# Point mutations in a minibinder against a DUF3782 domain-containing protein

The target is a DUF3782 domain-containing protein from Cyanobacteriota, or possibly one domain of it: MTTTADDVWRLLAELAQAQKETERRFQETERILKEQSQETERGFQETERILKEQSQKTDRQIKQVNQQIGKLGNRLGEFVEWNLWNGKCVPPQ

The starting design is a 90-residue minibinder: MSPKTRRTIAMLTRFRAQIAAQQRELDRLRRELDRLIARVNELVAAGDPEQYDELASVIRSYLRTPAELHRFADQVEADAEENRREAAAV

The two are predicted to dock like this:
């Protein structure tokens, strides 16, 4: 069996063409993975937005509880003053 | 975390090490192609046909690398298609 220079050049052309197609497909593969990474990043940004909203809601709830504690303290103070002045210890309301 | 995000992270994690390996194989194939072209030019210029059978055998062996890279690309495309279908099913 005798391999010619033309045979070798044909095989090199086949390999070069295969390499070119493989590079095209690898570029497409990288594009697909980049799209998936960007979609993952958008998912993280949405999760962060949700967590920020929950944090703001929690802050409002803490303020509401602090306001109720303050109102309760005022009521307790009024109860103690009222009963000390009157000499009785009777629960208001 | 959403099930879609978990699946995407799993896909990216699985393919991350494979991407680096496939890039190395692409780079190797490019270098070997350049070297083989130079070698054939040398042998033709020297008029030395005794090496052509060996060169042909070596070139044929490198054709296996594109097949492996295409199988990796097929796997990525299939996983991405499944992710799109699951997202559309919401």
């Amino acid at each position: 069996m005798t391999t010619t220079a033309d045979d070798v050049w044909r095989l090199l052309a086949e390999l070069a063409q295969a390499q070119k197609e493989t590079e095209r497909r690898f570029q497409e593969t990288e594009r697909i993975l980049k799209e998936q990474s960007q979609e993952t990043e958008r998912g993280f940004q949405e999760t962060e937005r949700i967590l920020k909203e929950q944090s703001q809601k929690t802050d409002r709830q803490i303020k509401q509880v602090n306001q109720q504690i303050g109102k309760l303290g005022n009521r307790l103070g009024e109860f103690v003053e009222w009963n000390l002045w009157n000499g009785k210890c009777v629960p208001p309301q | 975390m959403s099930p879609k995000t978990r699946r995407t992270i799993a896909m990216l994690t699985r393919f991350r090490a494979q991407i680096a390996a496939q890039q190395r194989e692409l780079d190797r194939l490019r270098r070997e192609l350049d070297r083989l072209i130079a070698r054939v030019n040398e042998l033709v210029a020297a008029g030395d046909p005794e090496q052509y059978d060996e060169l042909a055998s070596v070139i044929r062996s490198y054709l296996r690398t594109p097949a492996e890279l295409h199988r990796f690309a097929d796997q990525v495309e299939a996983d991405a298609e499944e992710n799109r279908r699951e997202a559309a099913a919401v």

The binder's two helices lie along a helical stretch of the target. Near the target's N-terminus, Val8, Trp9, Leu11, Leu12 and Leu15 form a hydrophobic strip, covered by binder residues including Ile37, Val40, Tyr52 and Ile59. Further along, the target mixes polar Thr22, Arg25 and Gln36 with nonpolar Phe26 and Leu33.

Every structure and binding outcome here comes from computation rather than experiment.

## Variant 1: p.Pro66Gln

The mutation p.Pro66Gln, in helix 2, gives a far better predicted binder than the starting design. Proline touches only target Ala18. Glutamine keeps that contact, reaches target Gln19 and hydrogen-bonds to target Thr22. Contacts also change elsewhere: binder Arg16 gains a salt bridge with target Glu30, for example, while binder His70 loses its hydrogen bond to target Arg25.

Proline lacks the backbone NH that a helix uses for hydrogen bonding, so the gain may reflect both a more regular helix and the new polar contact. This variant becomes the running best.

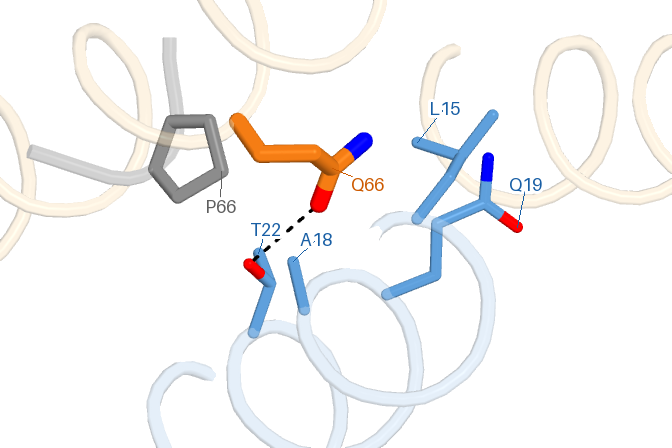
The p.Pro66Gln site, with the old side chain in gray, the new one in orange, and target Leu15, Ala18, Gln19 and Thr22 in blue. Throughout, dashed lines are the polar contacts of just the one model drawn; the text follows the consensus of the predictions, so the two can differ.

## Variant 2: p.Met1Asp

At the binder's N-terminus, p.Met1Asp is predicted to be harmless. Both side chains rest against target Phe44 despite their very different polarity, which suggests that this loop position contributes little. The running best keeps methionine.

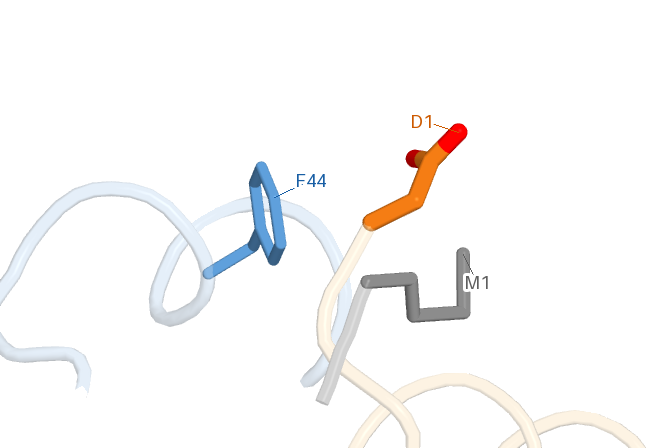
Target Phe44 beside p.Met1Asp, with the earlier binder superimposed on the new pose.

## Variant 3: p.Asp53Ser

Predicted binding is about the same with p.Asp53Ser in helix 2. Aspartate hydrogen-bonds to both the side chain and the backbone of target Thr3, whereas the shorter serine only grazes that residue. The bonds may be worth little because water competes for polar groups at the edge of an interface. The mutation is not carried forward.

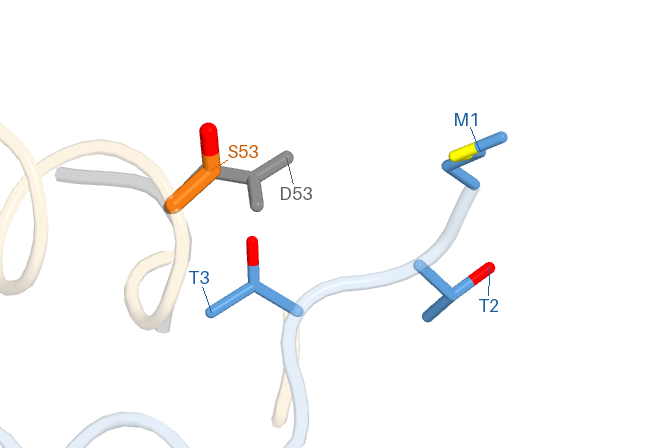
The p.Asp53Ser site with target Met1, Thr2 and Thr3.

## Variant 4: p.Arg30Ser

In helix 1, p.Arg30Ser makes neither a better nor a poorer predicted binder. In the running best, arginine only skims target Gln19 and Glu23, and serine retains a faint contact with Gln19. The long, charged side chain apparently has little to lose in this pose. The running best is unchanged.

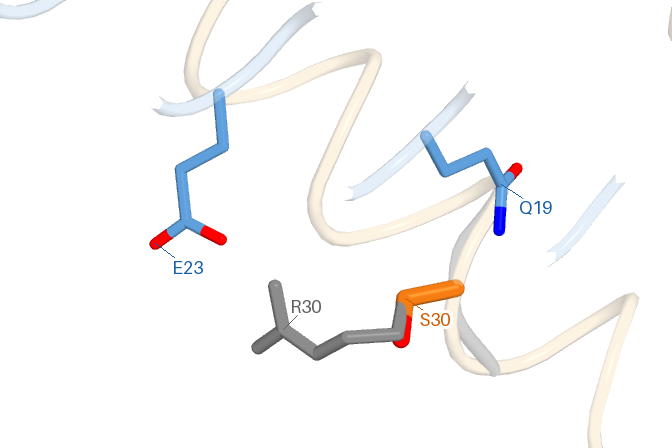
Target Gln19 and Glu23 next to p.Arg30Ser.

## Variant 5: p.Val44Ile

The helix 1 mutation p.Val44Ile is predicted to be neutral. Valine hardly reaches target Ala5 and Trp9, while isoleucine, one carbon larger, sits against both. There is room for a bigger hydrophobic group, but the closer fit brings no clear advantage, and valine stays.

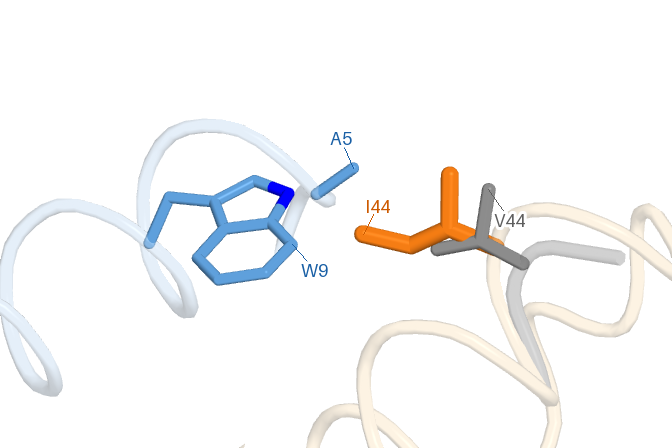
The p.Val44Ile site with target Ala5 and Trp9.

## Variant 6: p.Ala56Gln

With p.Ala56Gln in helix 2, the prediction stays level with the running best. Alanine makes marginal contact with target Thr3 and Leu11. Glutamine packs against both and hydrogen-bonds to Thr3, but binder Asp53 loses its bond to the backbone of that same residue. One interaction may simply be replacing another, and the mutation is not kept.

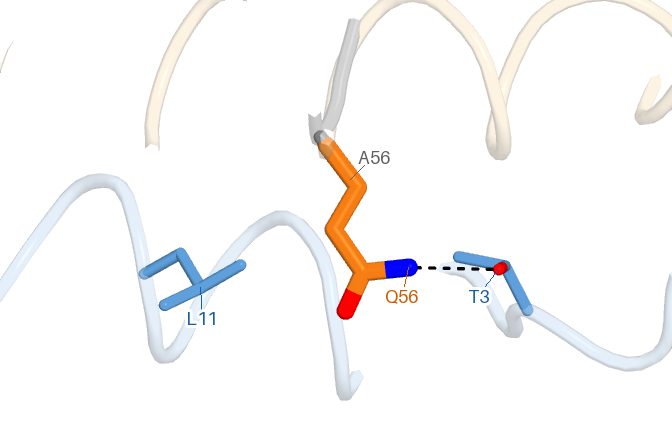
Target Thr3 and Leu11 around p.Ala56Gln.

## Variant 7: p.Leu63Glu

Also in helix 2, p.Leu63Glu is predicted to be harmful. Leucine lies against target Glu14 and Leu15. Glutamate still contacts Leu15 but brings its negative charge close to that of Glu14, and binder Arg60 loses its contact with target Leu11. Repulsion and the loss of a hydrophobic side chain plausibly outweigh the contacts gained elsewhere, so leucine stays.

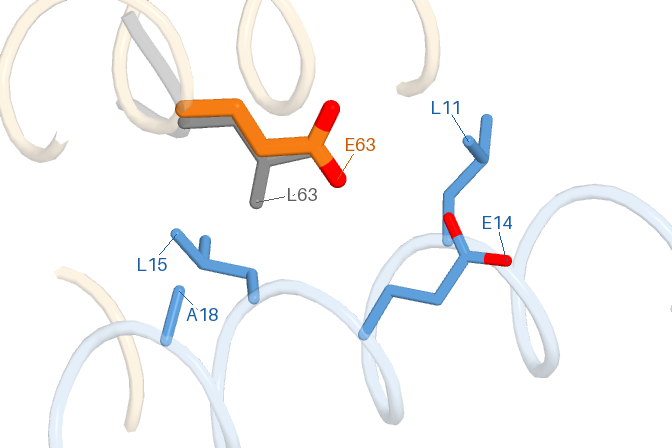
The p.Leu63Glu site with target Leu11, Glu14, Leu15 and Ala18.

## Variant 8: p.Arg60Tyr

A turn earlier in helix 2, p.Arg60Tyr yields a comparable predicted binder. Arginine and tyrosine both lean on target Leu11. The hydrocarbon stem of one and the ring of the other probably offer similar nonpolar cover, with the charge mattering little. Arginine remains in the running best.

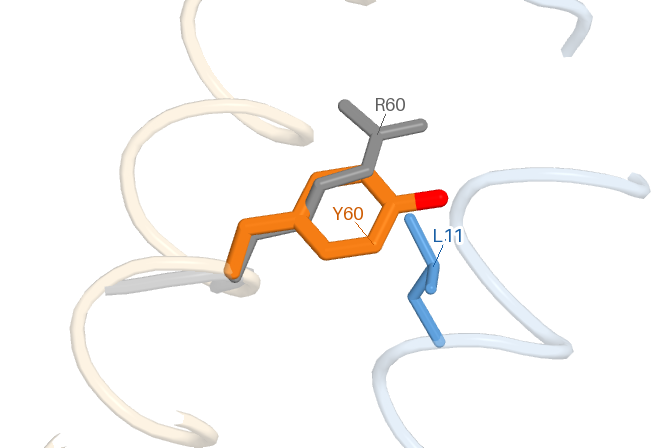
Target Leu11 beside p.Arg60Tyr.

## Variant 9: p.Ala56Val

Back at position 56, p.Ala56Val is predicted to be harmless. Valine turns alanine's light touch on target Leu11 into real packing. The pose shifts, binder Ile9 meets target Glu41, and binder Asp53 again loses its bond to the target Thr3 backbone. With both glutamine and valine tolerated, the position looks permissive. Alanine is retained.

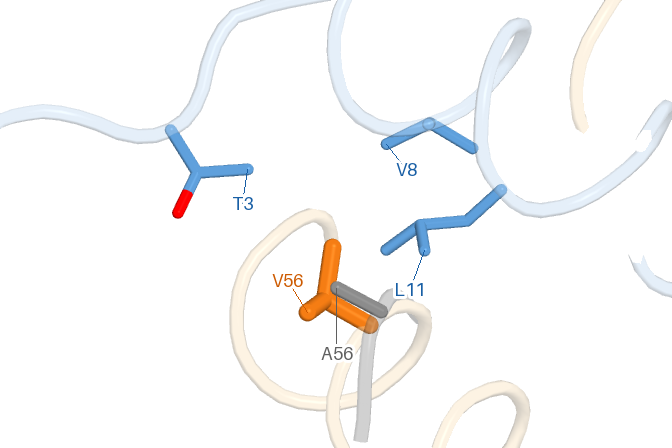
The p.Ala56Val site with target Thr3, Val8 and Leu11, the earlier binder overlaid on the new pose.

## Variant 10: p.His70Asn

The helix 2 mutation p.His70Asn is predicted to be helpful. Histidine sits against target Glu21 and Thr22 and hydrogen-bonds to the latter. Asparagine gives up those contacts and bonds to target Arg25. Nearby, binder Val76 gains packing with target Thr29, while binder Ala73 loses touch with Arg25.

An amide oxygen is a good acceptor for arginine, and binder Gln66 already serves target Thr22, so the polar partners may be better distributed this way. The variant becomes the running best, carrying both p.Pro66Gln and p.His70Asn.

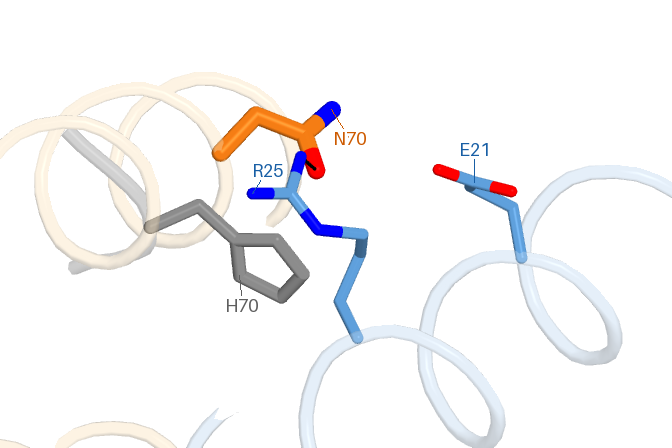
Target Glu21 and Arg25 near p.His70Asn, with the earlier binder superimposed on the new pose.

## Variant 11: p.Gln22Met

In helix 1, p.Gln22Met produces a far poorer predicted binder. Glutamine lies against target Leu33. With methionine the pose changes: the new side chain contacts target Phe26, Ile62 and Val65, and binder Val76 comes away from target Leu33. The new hydrophobic contacts look attractive alone, but they seem to belong to a less favorable overall arrangement. Glutamine stays.

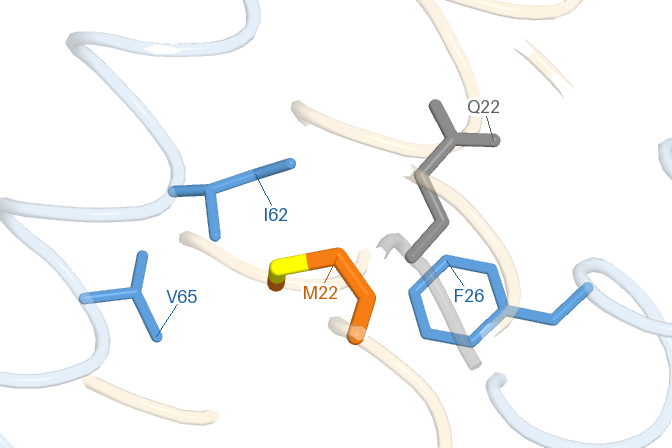
The p.Gln22Met site with target Phe26, Ile62 and Val65, the earlier binder overlaid on the new pose.

## Variant 12: p.Arg84Gly

Near the end of helix 2, p.Arg84Gly is predicted to be very harmful. Arginine only brushes target Gln36 and Glu39, and glycine still brushes Gln36, so direct contacts do not explain the large drop. The pose does move, and glycine's flexibility may weaken the helix. The mutation is dropped.

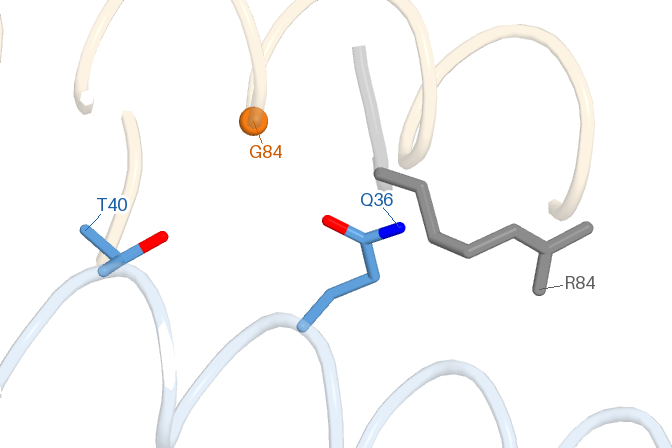
Target Gln36 and Thr40 near p.Arg84Gly, with the earlier binder aligned to the new pose.

## Variant 13: p.Tyr62Trp

The variant with p.Tyr62Trp in helix 2 is a poorer predicted binder. Tyrosine does two jobs, packing against target Leu15, Ala18 and Gln19 while hydrogen-bonding to target Thr22. Tryptophan keeps only the Leu15 contact. Its bulkier ring lacks the hydroxyl and probably fits this surface less well. New polar contacts elsewhere do not make up the difference, and tyrosine is retained.

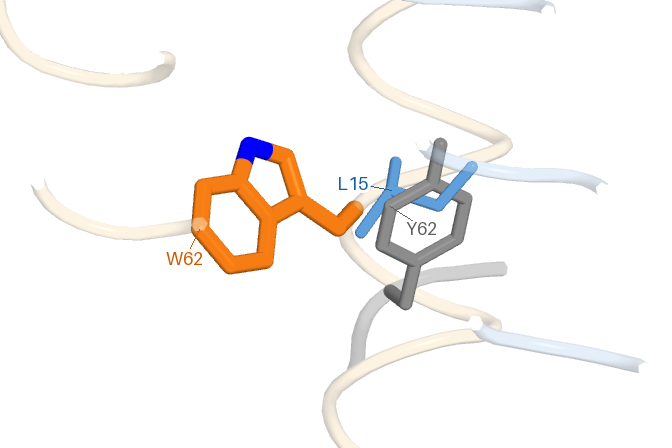
The p.Tyr62Trp site with target Leu15, the earlier binder overlaid on the new pose.

## Variant 14: p.Val44Asn

In helix 1, p.Val44Asn gives a much poorer predicted binder. In the current running best, valine packs against target Leu12. Asparagine loses that contact and only grazes target Ala5 and Trp9 as the binder repositions. Since isoleucine is tolerated here in the earlier background, the likely problem is a polar amide facing the hydrophobic strip. Valine stays.

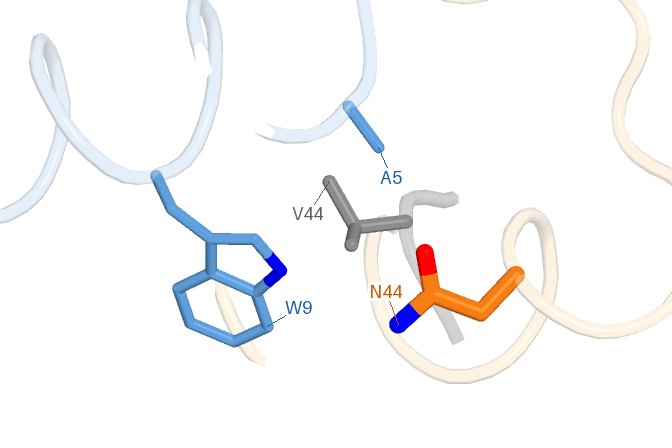
Target Ala5 and Trp9 beside p.Val44Asn, with the earlier binder superimposed on the new pose.

## Variant 15: p.Tyr52Phe

Removing a hydroxyl in helix 2 with p.Tyr52Phe is predicted to be harmful. Both rings contact target Thr3, Thr4, Ala5 and Val8, so the contacts leave the result unexplained. The running best keeps tyrosine.

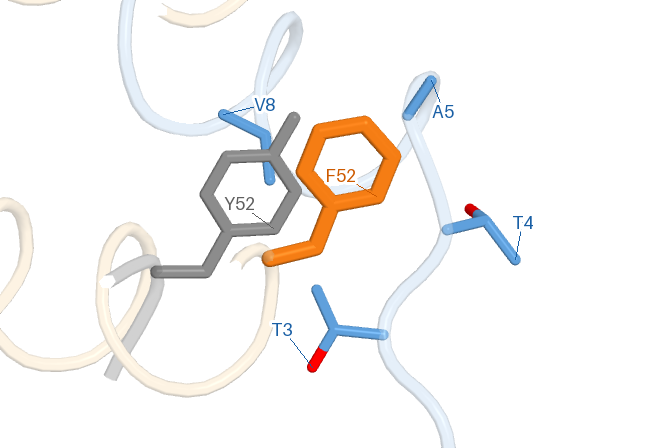
The p.Tyr52Phe site with target Thr3, Thr4, Ala5 and Val8.

## Variant 16: p.Ala80Leu

Late in helix 2, p.Ala80Leu makes a poorer predicted binder. Alanine sits against target Gln36, whereas leucine contacts target Leu33 in a shifted pose. Binder Phe72 gains a contact with target Phe26, but binder Val76 loses both target Thr29 and Leu33. The larger side chain may keep the helices from settling closely together, and it is not adopted.

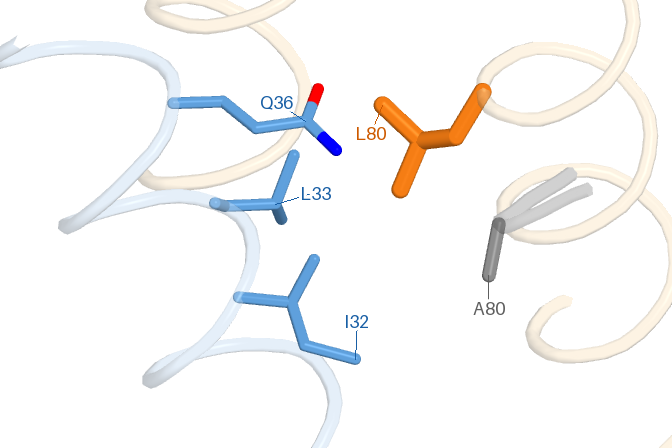
Target Ile32, Leu33 and Gln36 around p.Ala80Leu, with the earlier binder aligned to the new pose.

## The final design

The best design overall carries p.Pro66Gln and p.His70Asn. It is a far better predicted binder than the start, and its interface is modelled with confidence.

Its sequence is: MSPKTRRTIAMLTRFRAQIAAQQRELDRLRRELDRLIARVNELVAAGDPEQYDELASVIRSYLRTQAELNRFADQVEADAEENRREAAAV

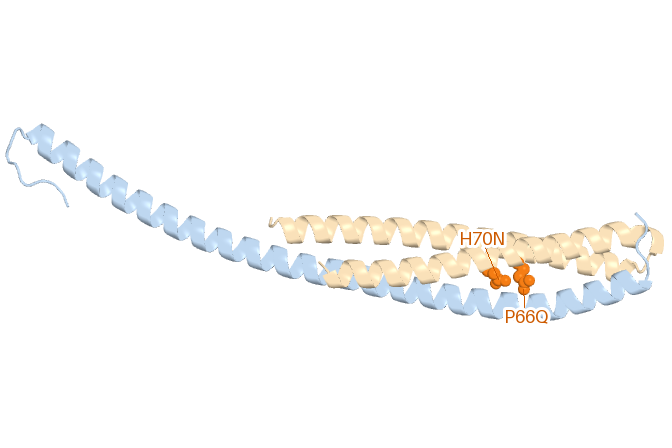
The whole final complex, with the target in pale blue, the binder in pale orange, and binder Gln66 and Asn70 as orange spheres.

## What this target wants from a binder

The predictions favor neutral hydrogen-bonding side chains in the middle of helix 2. Binder Gln66 and Tyr62 both bond to target Thr22, and binder Asn70 bonds to target Arg25, which also forms a salt bridge with binder Asp74. Both improvements come from placing amides in this patch.

Toward the target's N-terminus, the models favor hydrophobic cover for Val8, Leu11, Leu12 and Leu15. Binder Ile37, Val40, Leu55 and Ile59 supply much of it, although no variant tests them. Around them, the preferred binder residues are an aliphatic side chain at 44, tyrosine over phenylalanine at 52, and leucine over glutamate at 63. Toward the other end of the interface, the predictions favor keeping binder Gln22 against target Leu33, a small residue at 80 against target Gln36, and a helix-friendly residue such as arginine at 84.

Binder positions 1, 30, 53, 56 and 60 accept the mutations tried without predicted benefit, so an added contact is not in itself a gain. The choices to avoid in the binder, on these predictions, are proline at 66 or glycine at 84, a negative charge beside target Glu14, asparagine at 44, methionine at 22, and extra bulk such as tryptophan at 62 or leucine at 80.